# Nanobody substitutions against a MogA/MoaB family protein

The target is a MogA/MoaB family molybdenum cofactor biosynthesis protein from Halobacteria.

Target sequence: MSPHHDHGVDEVSIALVTISTSRTKATDASGDAIVAAVTDTPGVTLSDRRLVDDDADAIETTLGNLVADPDVDAIVTTGGTGITPDDVTIDVAEDAFEVELPGFGEHFRRRSIEDIGTHAIATRATAGVIDQTVVFCLPGSEAAVTLGTEEIILPEIAHLVAMATR

Starting nanobody, numbered sequentially along the chain: QVQLVESGGGLVRPGGSLRLSCAASGSISSFYLMGWYRQAPGKQRELVARITSSGITRYADSVKGRFTISRDNAKNAVYLQMNSLKPEDTAVYYCNADNILDPVEKYWGQGTQVTVSS

The predicted pose of the binder on its target:
């Protein structure tokens, strides 16, 4: 048995980053949904929660700081994943990824197609690894973060973090 | 355009049960997430329960084990079975629907009153 299978139940710490110019922490329903899902998941905790503007430099700085934080195993972002000029999250994240996880975005869009059909092509959800930190980028809607967090991220996060920290 | 109409509220004694229904005027199959929120006087609206199109549920801690959400896409309806009701459950209950695309396109019903009083 490889060492990867022996690490599958360790405590995992997530940092949440909401990317929005219009929201505050008091008005961040999508972030609240992620917090609730994490809180209810054994073996997973939330260590940090940030709100940043739709600004490439701010997003890059925030991701860099969280990647450098030894108490953060994974980062989940919400917002800035569309196709408008202000949607810069995916461009910043993908430039920083050392390893891409294209299966995350593929699974997210496949599930989205069941509900919204071809409109799913406008959702740029993605995931990757920066250094030893796993990063998941979700759209901003509460439905999107519920799909990504509850159906994909939380079921797989312990395994992915174990793989990324080898 | 989808309209959501709640029904089934009313006055009930502590320990009693109610079943809320949310009827949609159109198809709910495009809404990944549907749920029930409640708002007591002077309080902020809070999540009670929600259900995904794949049937995954989440409940507020205060209602776990007492409330059950269910969804019937063929009938364009969402239900909330409320058992073991407490005075603290007194509120206006709102049905809500969201899709994956846009965080600002949430649909809300007009609400139904639930009053739990001896």

All structures and effects described here come from computational prediction, not from measurement.

## 1. S29L + N99K

Predicted affinity is far lower for this mutant than for the starting design. In CDR1 of the binder, S29 originally grazes target D115, while N99 in CDR3 lies at the edge of target S141 and A143. Both replacements are longer, and lysine adds a charge, but the mutant cannot be placed reliably and neither substitution can be singled out.

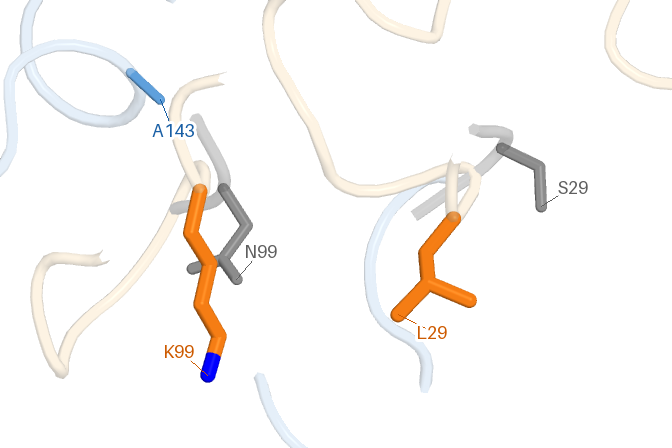
N99K and S29L near target A143, with old side chains in gray, new ones in orange and target residues in blue. Dashes in these pictures mark polar contacts in a single prediction; the text follows the consensus of the predictions, so the two can differ.

## 2. F31A + L33K + D102L

The calculation strongly disfavors this combination, and the starting design stays. Binder F31 has no persistent contact and D102 only brushes target S141, whereas L33, in CDR1, rests against target E142, A143 and T146. Putting a charge in that packed position is a plausible cause, although the substitutions come together and yield no dependable structure.

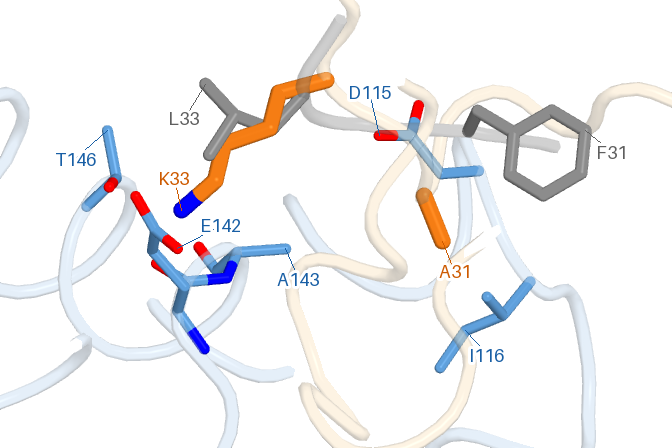
L33K and F31A overlaid on the earlier pose, with target D115, I116, E142, A143 and T146.

## 3. V104P

Predicted affinity rises, and the mutant becomes the best design so far. Valine at this CDR3 position makes no lasting contact, but proline settles against S141 in a target loop. Because its ring restricts the backbone, proline may also hold CDR3 in a shape suited to that loop.

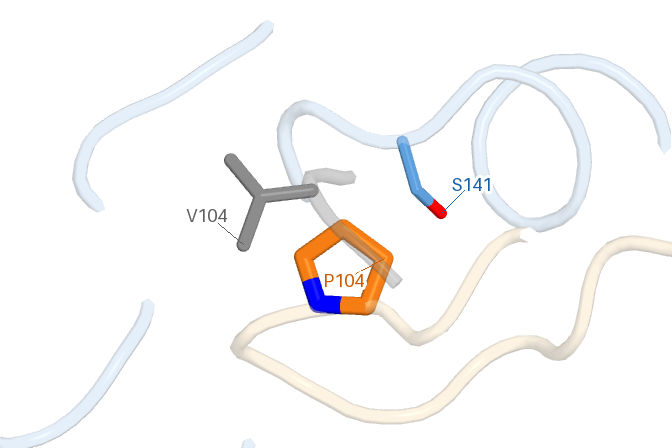
V104P beside target S141, with the old binder superimposed on the new pose.

## 4. R50N

Predicted affinity is essentially unchanged, so the V104P design is retained. R50 in CDR2 forms a salt bridge with target E150, while the shorter, neutral asparagine only skims target E142. Elsewhere, binder I100 gains contact with target L147, and binder D102 with target T123. Either these gains compensate or the salt bridge contributes little.

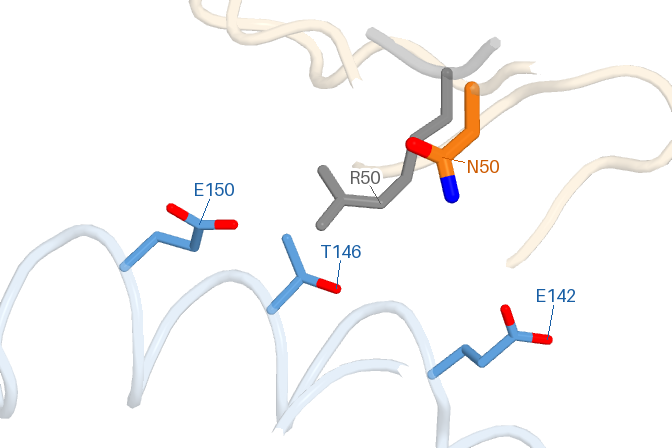
R50N with target E142, T146 and E150.

## 5. R58H

The calculation is about neutral toward this substitution, which is not adopted. R58 in CDR2 lies along target A36 and A37 and forms salt bridges with D40 and E150. Histidine still touches A36 and hydrogen-bonds to D40. Binder R50 also loses its bridge to E150, while binder I56 and I100 gain packing. Ion pairs with this acidic patch therefore seem replaceable.

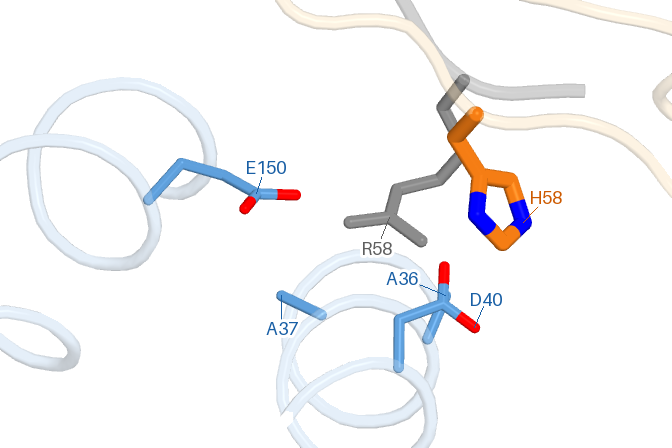
R58H with target A36, A37, D40 and E150.

## 6. S54D + D98L + D102W

Predicted affinity falls sharply relative to the best design so far, and no reliable complex emerges. Binder S54 hydrogen-bonds to target E151, which an aspartate could repel. Binder D98 sits close to the like charge of target E142, but also accepts a backbone hydrogen bond from A143 that leucine cannot. Tryptophan may crowd target T81, G82, A122, T123 and P139, which binder D102 only lightly touches. Any of these could be responsible.

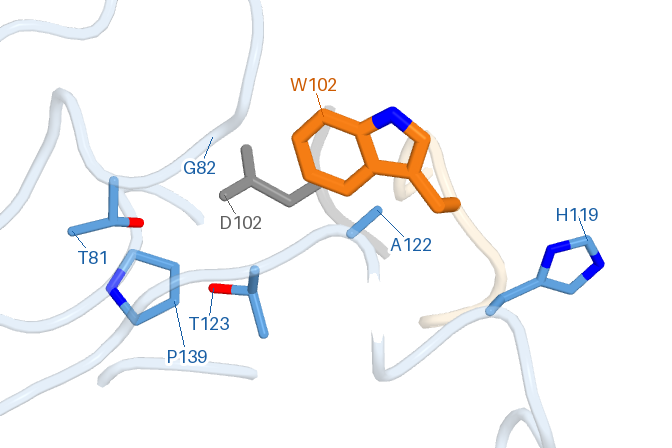
D102W overlaid on the earlier pose, with target T81, G82, H119, A122, T123 and P139.

## 7. S29P + I100Y + P104I

This set is computed to be highly unfavorable and is dropped. I100 in CDR3 nestles among target S112, I116, A143 and A144, between helices where tyrosine may be too large. The mutant also gives up the proline that meets target S141 and introduces another in CDR1, near target D115. Its placement is too uncertain to separate these effects.

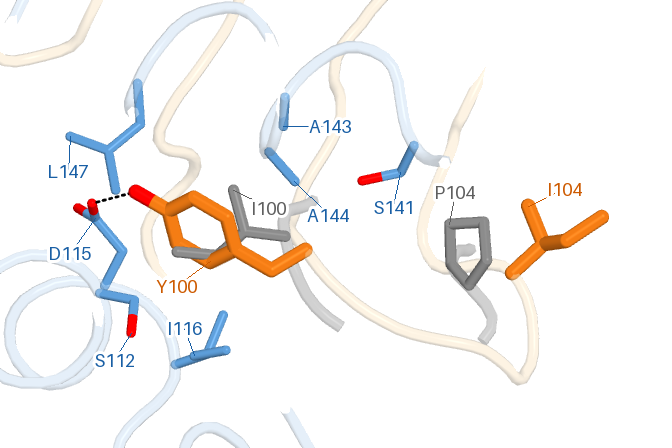
I100Y and P104I with target S112, D115, I116, S141, A143, A144 and L147.

## 8. I56L

Predicted affinity hardly moves, and the best design so far stands. Both isomers at this CDR2 position lean against target E151, which suggests that the branching of the side chain matters little. Binder R58 gains packing with target D40, while binder Y32 loses it with target R111.

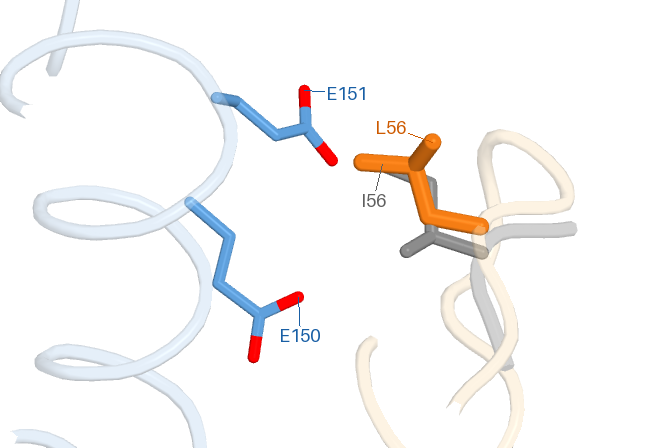
I56L with target E150 and E151.

## 9. S29G + L33G + P104N

The mutant is heavily disfavored by the calculation and is set aside. Glycine removes the binder L33 side chain that covers target E142 and A143, and asparagine replaces the proline next to target S141. Binder S29 has only a marginal contact with target D115 to lose. Reduced packing and looser loops could both contribute, but there is no trustworthy structure to confirm either.

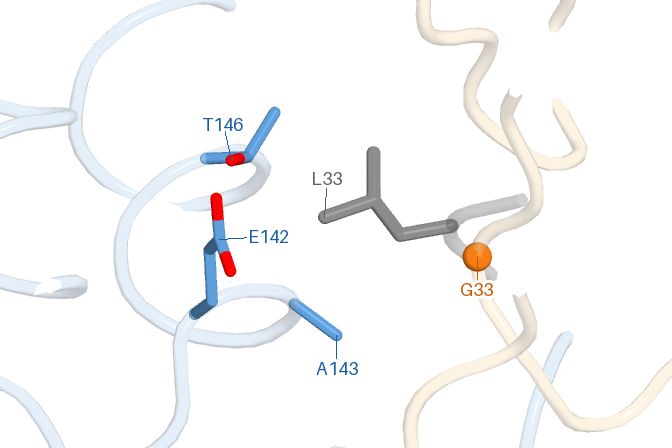
L33G with target E142, A143 and T146.

## 10. S29L + S30R + N99L

Predicted affinity is higher, and all three substitutions join V104P in the best design so far. The two CDR1 serines scarcely reach the target helix carrying D115. L29 now makes hydrophobic contact with target I116 and H119. R30 forms salt bridges with target E114 and D115 and hydrogen-bonds to their backbone, despite the nearby positive charge of target R111. In CDR3, L99 only brushes target A143.

The new CDR1 contacts offer a likely explanation, though no substitution is isolated. S29L also appears in mutant 1, so its context evidently matters: that mutant has lysine at 99 and lacks R30.

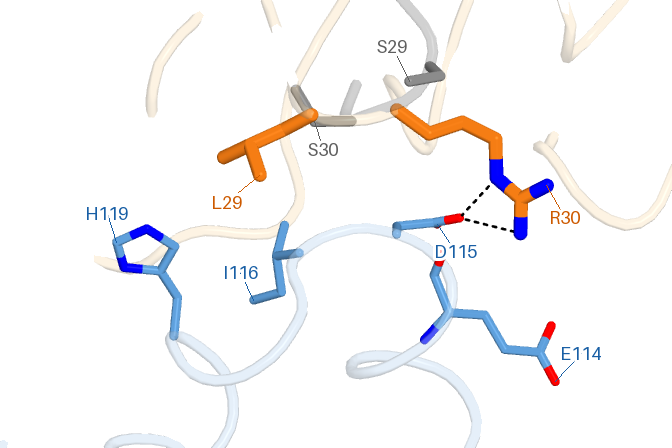
S30R and S29L with target E114, D115, I116 and H119.

## 11. L101S + P103V

This pair is computed to be favorable and is carried forward as the best design so far. In CDR3, L101 lies against target I116 and H119, whereas S101 uses its backbone to hydrogen-bond to target S141. Binder P103 has no steady contact at this stage, and valine only grazes target G140 and S141. Binder D98 gains hydrogen bonds to the backbone of target E142 and A143, although R30 loses its salt bridge with target E114. Together, these changes suggest that CDR3 seats more closely against the target's loop and the helix that follows it.

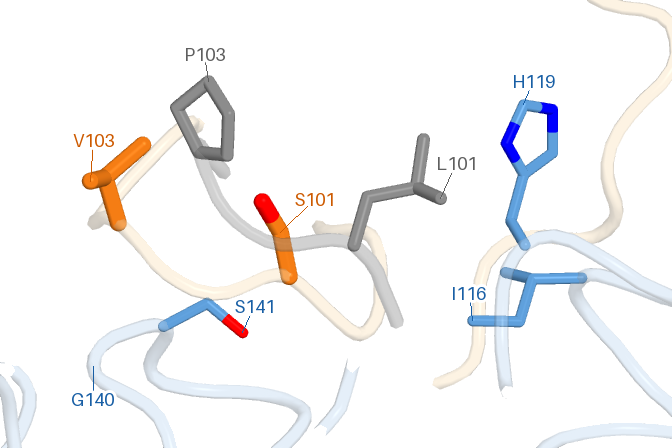
L101S and P103V with target I116, H119, G140 and S141.

## 12. L33F

Predicted affinity falls steeply, so leucine is kept. Phenylalanine touches the same target residues, E142, A143 and T146, but other CDR1 contacts disappear. Binder L29 leaves target I116 and H119, and R30 loses its hydrogen bond to the backbone of target E114. The larger ring probably displaces the loop. Together with the lysine and glycine mutants, where other substitutions confound the result, this suggests that position 33 needs a medium-sized hydrophobic side chain.

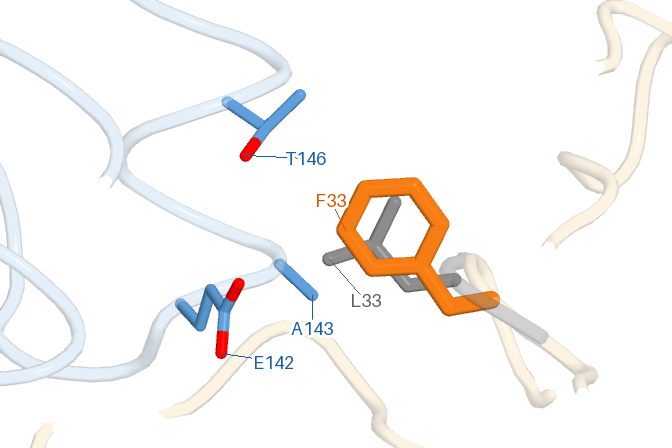
L33F with target E142, A143 and T146.

## 13. S101L

Restoring leucine is disfavored by the calculation, and serine stays. Both residues make the same backbone hydrogen bonds with target S141, and binder D102 even gains contacts with target T81, so the contacts do not explain the decline. The comparison does isolate position 101: with V103 present, serine is preferred to leucine.

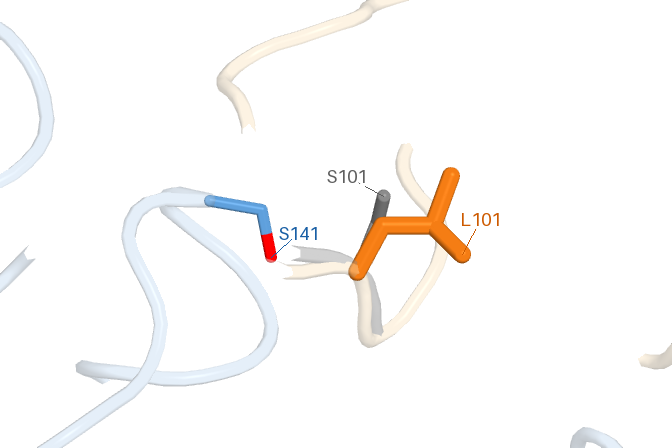
S101L beside target S141.

## 14. L29V + S54F

Predicted affinity is lower, and neither substitution is retained. The shorter valine in CDR1 still meets target I116 but no longer reaches H119. In CDR2, S54 hydrogen-bonds to target R111 and E151, while phenylalanine merely rests against R111 and E114. Either the reduced reach or the missing hydroxyl could account for the loss.

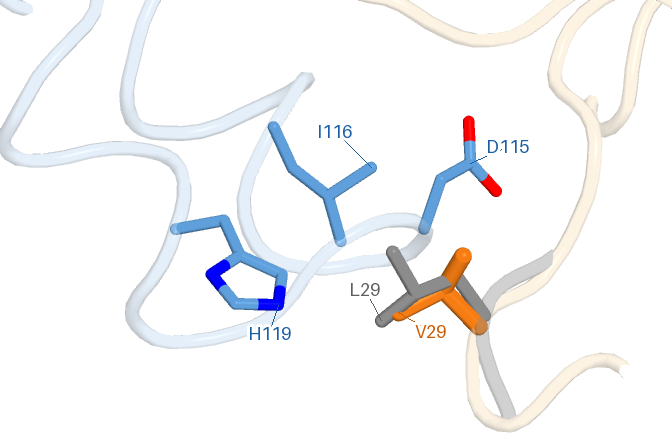
L29V with target D115, I116 and H119.

## 15. V103T

The calculation finds little difference, and valine remains. The two side chains have similar shapes, and each only skirts target G140 and S141. Binder D102 gains a hydrogen bond to target T81 without evident benefit. This peripheral CDR3 position appears to accept a hydroxyl as readily as a methyl group.

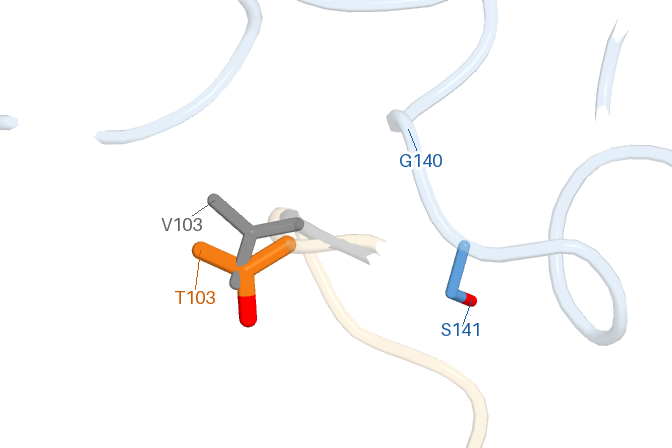
V103T with target G140 and S141.

## The resulting design

Mutant 11 is the best design overall, carrying S29L + S30R + N99L + L101S + P103V + V104P. Its predicted affinity is far higher than that of the starting nanobody, and its interface is modelled with confidence.

Final sequence: QVQLVESGGGLVRPGGSLRLSCAASGSILRFYLMGWYRQAPGKQRELVARITSSGITRYADSVKGRFTISRDNAKNAVYLQMNSLKPEDTAVYYCNADLISDVPEKYWGQGTQVTVSS

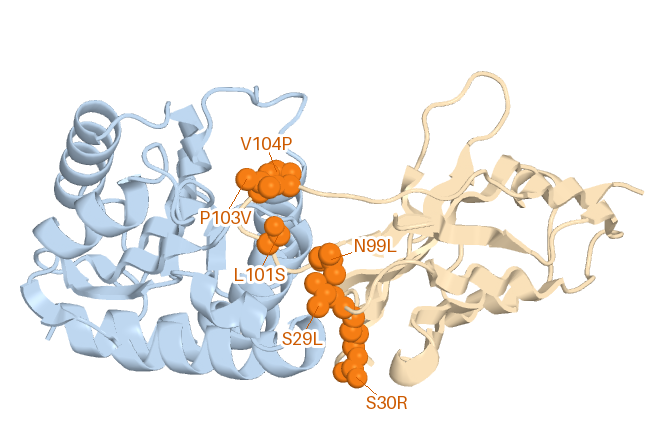
The final complex, with the target in pale blue, the binder in pale orange and side chains that differ from the start as orange spheres.

## What the predictions favor at this target

The predictions favor aliphatic side chains fitted to the target's helices. Binder L33 covers target E142, A143 and T146, and binder I100 sits among F108, S112, I116, A143 and A144. Binder Y32 spans target A143 to E151, although it is never varied. The favored CDR1 also has leucine at 29, reaching target I116 and H119, and arginine at 30, pairing with D115.

Along the target loop at G140 and S141, CDR3 relies largely on backbone hydrogen bonds. Serine at 101 and proline at 104 each have support from a single substitution. Small polar side chains complete the modelled interface: binder D98 bonds to the backbone of target E142 and A143, and binder S54 to the R111 and E151 side chains. Positions 50, 56, 58 and 103 tolerate the replacements tried, and the salt bridges of binder R50 and R58 appear dispensable.

The clearest thing to avoid is aromatic bulk at position 33. Lysine or glycine at 33, aspartate or phenylalanine at 54, leucine at 98, lysine at 99, tyrosine at 100 and large hydrophobic residues at 102 also warrant caution, though each is disfavored only in combination with other substitutions.